# Nanobody CDR edits on the Phe49–Asp54 face of a DUF1918 protein

The target is a DUF1918 domain-containing protein from Actinomycetes, and the sequence shown may be only one domain of it. The binder is a nanobody, a single antibody domain that reaches its target through three loops: CDR1, CDR2 and CDR3. All structures and binding outcomes here are computed, not measured at the bench.

Target sequence: MKAQPGDWLVVHSHIEGRHDRRAEILATGPDGEPPFTVRWTDDEHEGLFFPGPDSQILTPAEQAAHARAEAELIDRVQATIGRTTTDR

Starting binder sequence: QVQLVESGGGLVQAGGSLRLSCAASGRTFSINAMGWFRQAPGKERESVAAIIIGYNYLHYADSVKGRFTISRDNSKNTVYLQMNSLKPEDTAVYYCAAVTGSASTEPRDWDYWGQGTQVTVSS

This is the structural model for those sequences.
Amino acid sequence: MKAQPGDWLVVHSHIEGRHDRRAEILATGPDGEPPFTVRWTDDEHEGLFFPGPDSQILTPAEQAAHARAEAELIDRVQATIGRTTTDR
Amino acid sequence: QVQLVESGGGLVQAGGSLRLSCAASGRTFSINAMGWFRQAPGKERESVAAIIIGYNYLHYADSVKGRFTISRDNSKNTVYLQMNSLKPEDTAVYYCAAVTGSASTEPRDWDYWGQGTQVTVSS
Repeated sequence: MKAQPGDWLVVHSHIEGRHDRRAEILATGPDGEPPFTVRWTDDEHEGLFFPGPDSQILTPAEQAAHARAEAELIDRVQATIGRTTTDR
Repeated sequence: QVQLVESGGGLVQAGGSLRLSCAASGRTFSINAMGWFRQAPGKERESVAAIIIGYNYLHYADSVKGRFTISRDNSKNTVYLQMNSLKPEDTAVYYCAAVTGSASTEPRDWDYWGQGTQVTVSS
């Protein structure tokens, strides 16, 4: 599994239904190989990472597209909440 | 399901040596990494050494490089930590850990843990 600095990592949990974790890839081994140096979005901690079958690499463009889709979903949820508030 | 049992901890003088063992049982064929973490009083659990099986990669914390050696007995699903030139700063509870997915230096990425073994290094 290869990556470049600036790519993103998603780690899926299958054991207890935990939420996916995301990290920015800051550095790679030679030729884009693991280990990766990553910064986790939830606590901004940096560390080494060795990808397994539970992980996926995203390009910056793919990560940006995912962020836009999440923002659009949040806007729809907030609009629904606004319609259920009876002060109108 | 994976179970881990540590042994080999104890009290030792500075400059001395200890060898820790961790025996894995259960679904050991699915293990992608095994390693050692440690936790000193008032501190967070930290990575010490790991074997990343699929990548044939050995990881060591900077504080233990050149003094500690991790090894694996393939026939027994057992991992060892040879600790030489021990310092009082090495005093901690040492935990064996294993993971079936991705591996990292973060304790939260490791799925299976032993109960821990105390290592105390006196000056």

Residues are numbered sequentially along each chain as shown, not by an antibody scheme. Each step below changes one residue of the template, which is the best design so far.

## The target site

The site on the target combines strand residues, among them Arg21, Trp40, His45, Leu48, Phe49 and Ser55, with loop residues Pro34, Pro35, Asp43 and the run from Phe50 to Asp54. Its middle is greasy, with two phenylalanines and several prolines. Its edges are polar or charged: Asp54 at one side, His45, Arg21 and Asp43 at another.

In the starting model, the binder's CDR2 lays Ile52, Tyr55 and Tyr57 against target Phe50 and its neighbouring prolines. CDR3 runs along the target from Leu48 to Asp54, with backbone pairing at binder Ala103 and Thr105. Further along CDR3, binder Glu106 meets target His45, Arg108 reaches Asp42 and Asp43, and Asp109 forms a salt bridge with Arg21.

## The CDR3 tip and its neighbours

The first step is S102L. Ser102 sits in CDR3, resting on target Phe49 and Pro51. Its side chain hydrogen-bonds to the backbone of Gly52 and to Asp54, and its own backbone also bonds to Asp54. Introducing S102L is predicted to lower binding to the target, and the template stays unchanged. Leu102 gains greasy contact with target Val11, Trp40, Phe49, Phe50 and Pro51, but the hydrogen bonds are gone and the whole pose shifts. A likely reason is that leucine cannot replace the polar bonds serine makes.

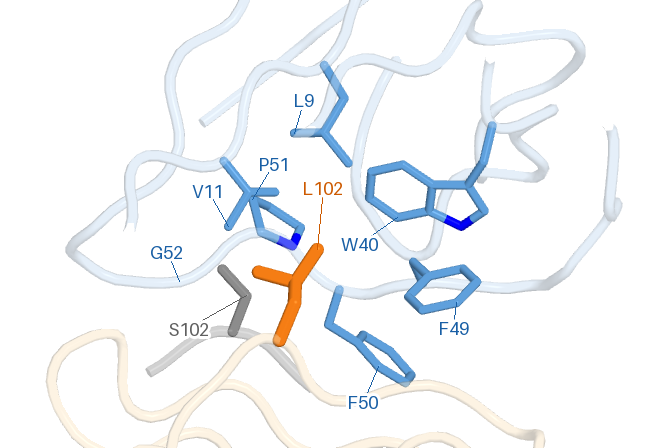
S102L in close-up, with the old side chain gray, the new one orange and target residues, including Phe49, Pro51 and Gly52, blue. In every panel, a dashed line is a polar contact in that particular model; a bond that most other predictions lack is treated as absent in the text.

The next step returns to the same serine with S102R, replacing a small polar residue with a long, positively charged one. The contacts at stake are again those with target Phe49, Pro51, Gly52 and Asp54. With S102R in place, predicted binding is weaker than for the template, which is kept. The model gives no reliable placement for the complex, so no new contacts can be read. Arginine's charge is opposite to that of Asp54, yet its size may be too much for the space serine fills.

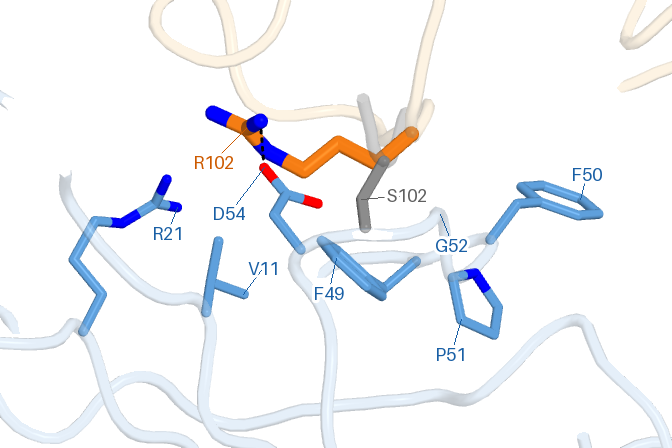
S102R in close-up, with target Phe49, Pro51, Gly52 and Asp54 among the residues drawn.

S104G moves two positions along CDR3. Ser104 lies against target Phe49, and glycine removes its side chain altogether. Put simply, S104G is expected to make this binder stick to the target just as before, and the edit is not carried forward. Gly104 has only slight contact with target Leu48, Phe49 and Phe50. Meanwhile, binder Ser102 picks up a hydrogen bond to target Ser55, and binder Asp109 now touches Phe49. These gains may offset the small loss.

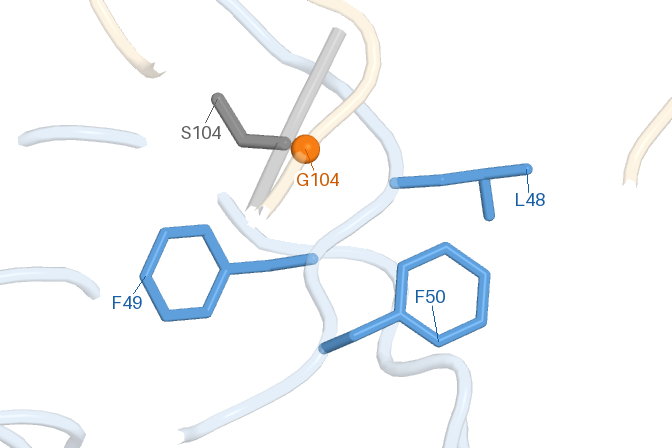
S104G in close-up, with target Leu48, Phe49 and Phe50.

S102I puts a branched, greasy side chain where Ser102 makes its polar bonds to target Gly52 and Asp54. Entry note: the S102I variant of this binder is predicted to bind the target far less tightly than the template, which stays in place. Here too the model finds no dependable pose. As with leucine, isoleucine has no polar group in its side chain to satisfy Gly52 or Asp54, which probably contributes to the drop.

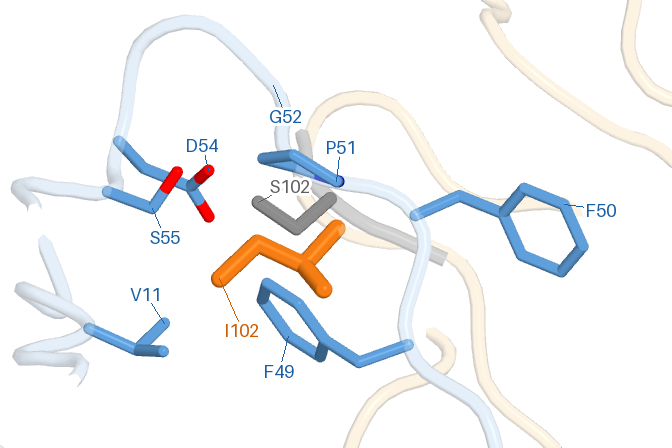
S102I in close-up, laid onto the earlier design's pose, with target Phe49, Pro51, Gly52 and Asp54 among the residues drawn.

S102D keeps the side chain short and polar but gives it a negative charge. The serine it replaces bonds to target Gly52 and Asp54 and rests on Phe49 and Pro51. Introducing S102D is predicted to lower binding to the target, so the template does not change. Asp102 still touches Phe49 and Pro51, keeps its side-chain bond to the Gly52 backbone and adds one to target Ser55. Binder Ala103 also gains contact with Phe50. However, the bonds to Asp54 are lost, and two negative charges now sit close together. Their repulsion is the likely cost.

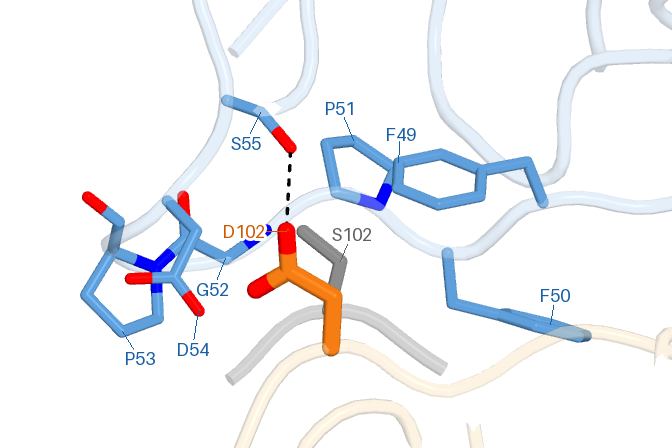
S102D in close-up, with target Gly52, Asp54 and Ser55 among the residues drawn.

A103V enlarges the CDR3 residue next door. Ala103 pairs backbone to backbone with target Phe50. With A103V in place, predicted binding is about the same as for the template, and alanine is retained. Val103 keeps the backbone pairing and adds side-chain contact with Phe50. In exchange, binder Ser104 loses its contact with target Phe49, Glu106 its packing on His45, and Arg108 its packing on Arg21. The extra greasy contact may simply be cancelled by these losses.

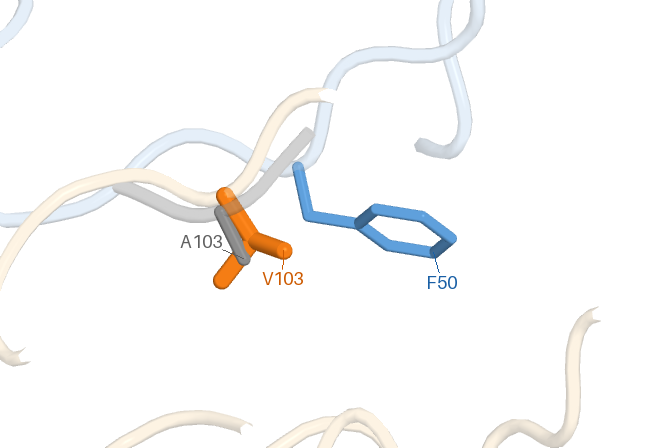
A103V in close-up, with target Phe50.

E106D shortens an acidic side chain farther along CDR3. Glu106 hydrogen-bonds to target His45 and packs against it. Put simply, E106D is expected to make this binder hold the target just as before, and the template keeps glutamate. Asp106 retains the bond to His45, loses the packing and forms a salt bridge with target Arg21, while binder Arg108 gains a hydrogen bond to His45. Both residues carry the same negative charge, which probably explains why the swap is tolerated.

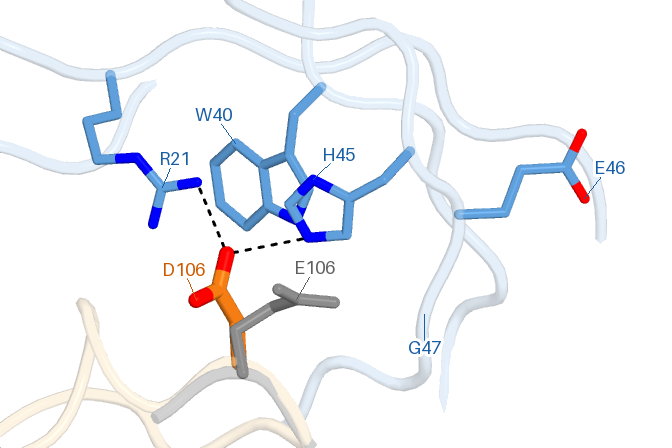
E106D in close-up, with target Arg21 and His45 among the residues drawn.

## The edge of the interface

N32V is in CDR1, where Asn32 only grazes target Pro53. The edit trades a polar side chain for a greasy one. Entry note: the N32V variant of this binder is predicted to bind the target less tightly than the template, which is left as it is. Val32 has no lasting contact with the target. Elsewhere, binder Tyr57 lets go of Pro35 and Thr105 loses its hydrogen bonds to Leu48, although Ser102 gains a bond to Ser55 and Asp111 a salt bridge with Arg18. These changes are remote from position 32, and the contacts do not settle the cause.

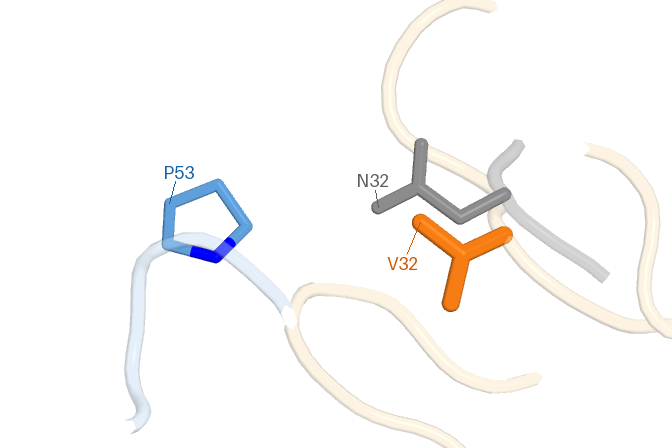
N32V in close-up, with target Pro53.

D111M changes a residue near the end of CDR3. Asp111 has only a glancing contact with target Ile15, and methionine replaces its charge with a longer, greasy side chain. Introducing D111M is predicted to leave binding to the target intact, and the template keeps aspartate. Met111 makes no steady contact. The position seems too peripheral for the change to matter much.

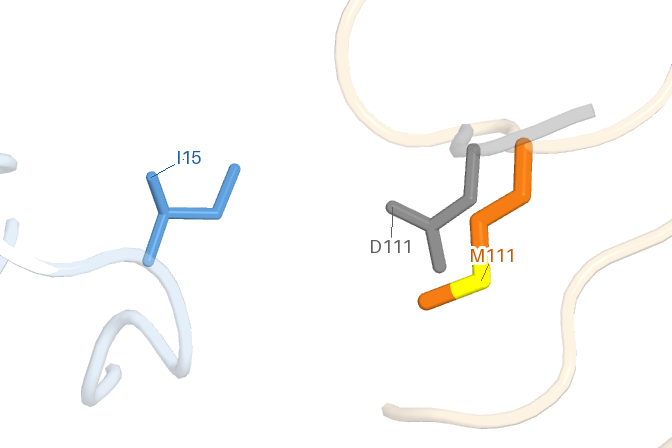
D111M in close-up, with target Ile15.

## The CDR2 tip

G54F is at the tip of CDR2. Gly54 has no side chain and no steady contact with the target; phenylalanine introduces a large aromatic ring. With G54F in place, predicted binding is stronger than for the template, so this edit is carried forward. Phe54 packs on target Gly52. Around it, binder His59 and Ala103 gain contact with Phe50, and Ser102 gains a hydrogen bond to Ser55. The likely benefit is new nonpolar surface where the binder previously offered none.

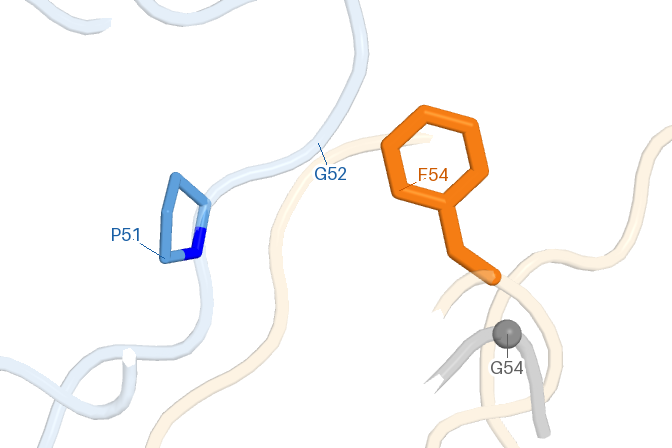
G54F in close-up, with target Pro51 and Gly52.

## CDR3 along Leu48 to Phe50

T105S, tested on the template with Phe54, trims a CDR3 side chain by one methyl group. Thr105 pairs with target Leu48 through its backbone, bonds to that residue's backbone through its side chain, and packs on it. Put simply, T105S is expected to make this binder stick to the target less tightly, and threonine remains. Ser105 keeps both hydrogen bonds but loses the packing on Leu48. The missing methyl is therefore the probable cause.

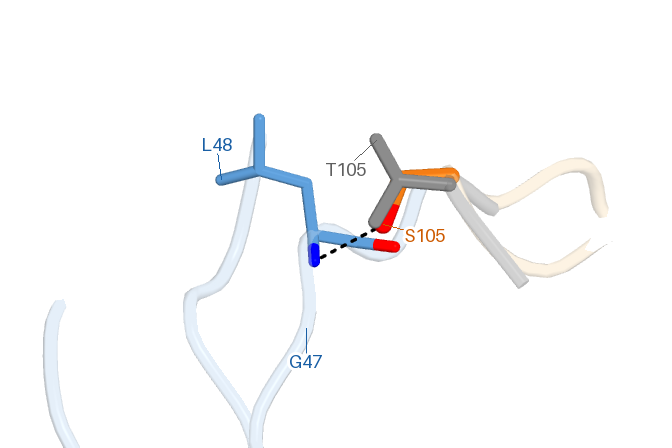
T105S in close-up, with target Gly47 and Leu48.

S104T adds a methyl group at the neighbouring position, where Ser104 rests on target Phe49. Entry note: the S104T variant of this binder is predicted to bind the target more tightly than the template, and it becomes the new template alongside G54F. Thr104 has only light contact with Leu48, Phe49 and Phe50. Moreover, binder Ser102 loses its bond to Ser55, and Thr105 loses its hydrogen bonds to Leu48. The listed contacts do not explain the gain.

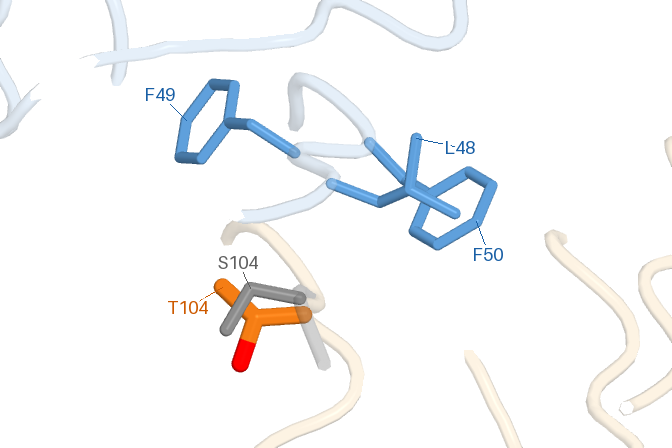
S104T in close-up, with target Leu48, Phe49 and Phe50.

A103W places the largest natural side chain at position 103. In the current template, Ala103 pairs with the backbone of target Phe50 and also touches its side chain. Introducing A103W is predicted to lower binding to the target, so alanine stays. Trp103 keeps the pairing and packs on both Leu48 and Phe50, and binder Tyr55 gains contact with Phe50. But His59 loses Phe50, and Thr105 loses its packing on Leu48. The bulky ring may be displacing neighbours that already fit.

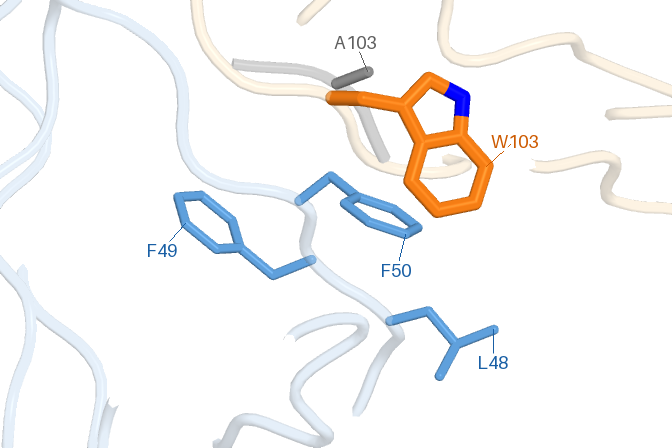
A103W in close-up, with target Leu48, Phe49 and Phe50.

## CDR2 over the proline loop

Y55I replaces an aromatic CDR2 residue with a smaller, wholly greasy one. In the current template, Tyr55 packs on target Pro34 and Pro51. With Y55I in place, predicted binding is stronger than for the template, and the edit joins G54F and S104T. Ile55 keeps both prolines and adds Phe50. Nearby, binder Phe54 now also reaches Pro51 and Pro53, and Thr105 touches Phe50. A compact nonpolar side chain probably suits this greasy patch and lets its neighbours settle closer.

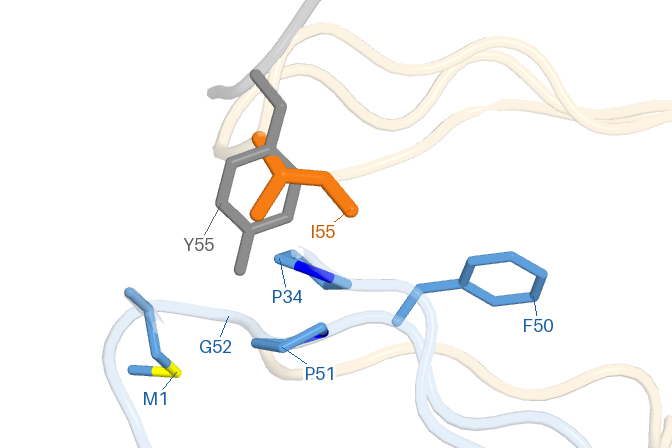
Y55I in close-up, with target Pro34, Phe50 and Pro51 among the residues drawn.

## CDR3 at positions 103 and 104

T104M tests a longer, flexible, greasy side chain. Thr104 has only light contact with target Trp40, Leu48, Phe49 and Phe50. Put simply, T104M is expected to make this binder stick to the target far less tightly, and the template keeps threonine. Met104 does pack on Trp40 and Phe49, so the contacts alone do not account for so large a drop. Its greater size may be poorly accommodated here.

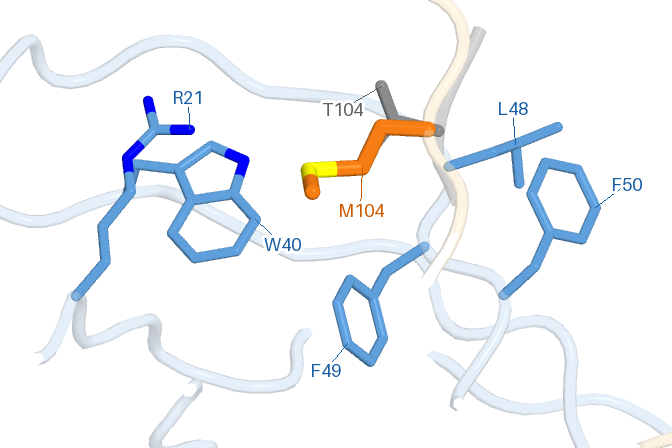
T104M in close-up, with target Trp40, Leu48, Phe49 and Phe50 among the residues drawn.

A103Y brings another large aromatic to the position where Ala103 pairs with, and packs on, target Phe50. Entry note: the A103Y variant of this binder is predicted to bind the target far less tightly than the template, which is unchanged. No trustworthy pose emerges, so there are no new contacts to interpret. Tyrosine's bulk is the likeliest problem, in keeping with the tryptophan result.

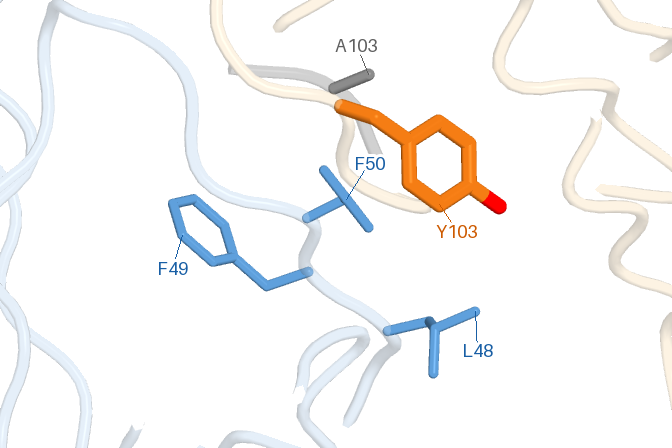
A103Y in close-up, with target Leu48, Phe49 and Phe50.

A103G goes the other way, removing the methyl group that Ala103 rests on target Phe50. Introducing A103G is predicted to lower binding to the target, and alanine stays. Gly103 keeps the backbone pairing with Phe50 but not the side-chain packing. Losing that small nonpolar contact is the plausible reason.

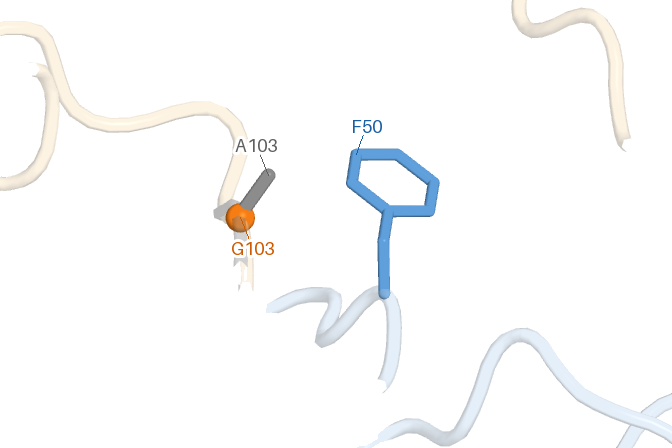
A103G in close-up, with target Phe50.

## The best design and what this target wants

The best design carries G54F, S104T and Y55I, and is predicted to bind far better than the starting nanobody.

Best binder sequence: QVQLVESGGGLVQAGGSLRLSCAASGRTFSINAMGWFRQAPGKERESVAAIIIFINYLHYADSVKGRFTISRDNSKNTVYLQMNSLKPEDTAVYYCAAVTGSATTEPRDWDYWGQGTQVTVSS

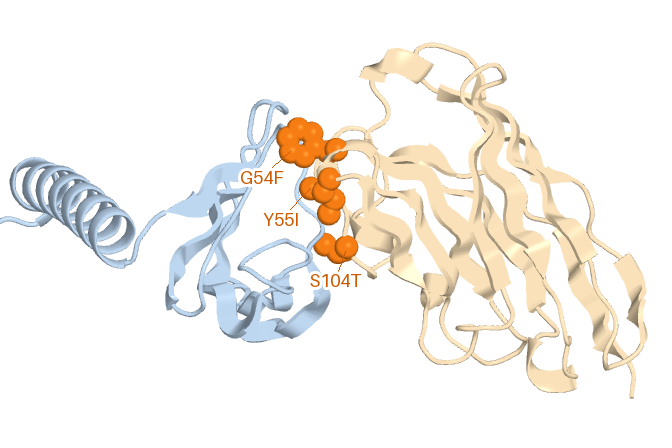
The whole final complex, with the target pale blue, the binder pale orange and the side chains that differ from the start shown as orange spheres.

The predictions favor a greasy CDR2 over the target's proline loop and Phe50. Position 54 gains from an aromatic ring, and position 55 does better with isoleucine than with tyrosine. Binder Ile52 and Tyr57 support the same patch in the final model, though neither is tested here.

CDR3 calls for small, well-chosen side chains. Position 102 favors serine, which is short, polar and uncharged: leucine, isoleucine, arginine and aspartate all fall behind it. Position 103 favors alanine. Glycine gives up contact, tryptophan and tyrosine appear too large, and valine merely holds level in the starting design. Position 104 accepts glycine in place of serine and improves with threonine, for reasons the contacts leave open, but methionine is strongly disfavored. Position 105 favors threonine over serine, apparently for its packing on target Leu48.

At the charged edge, position 106 works with either acidic residue near target His45 and Arg21. Binder Arg108 and Asp109 form salt bridges with target Asp43 and Arg21 in the final model and are sensible to keep, though untested. In CDR1, asparagine is preferred to valine at position 32, while position 111 appears indifferent to the one change tried.

The main things to avoid are bulk at positions 103 and 104, and greasy or charged replacements for Ser102. Extra contact is not a reliable guide by itself: Leu102, Trp103 and Met104 all gain packing, yet are predicted to bind less well. Because the template changes along the way, a verdict reached in one background may not carry over fully to another.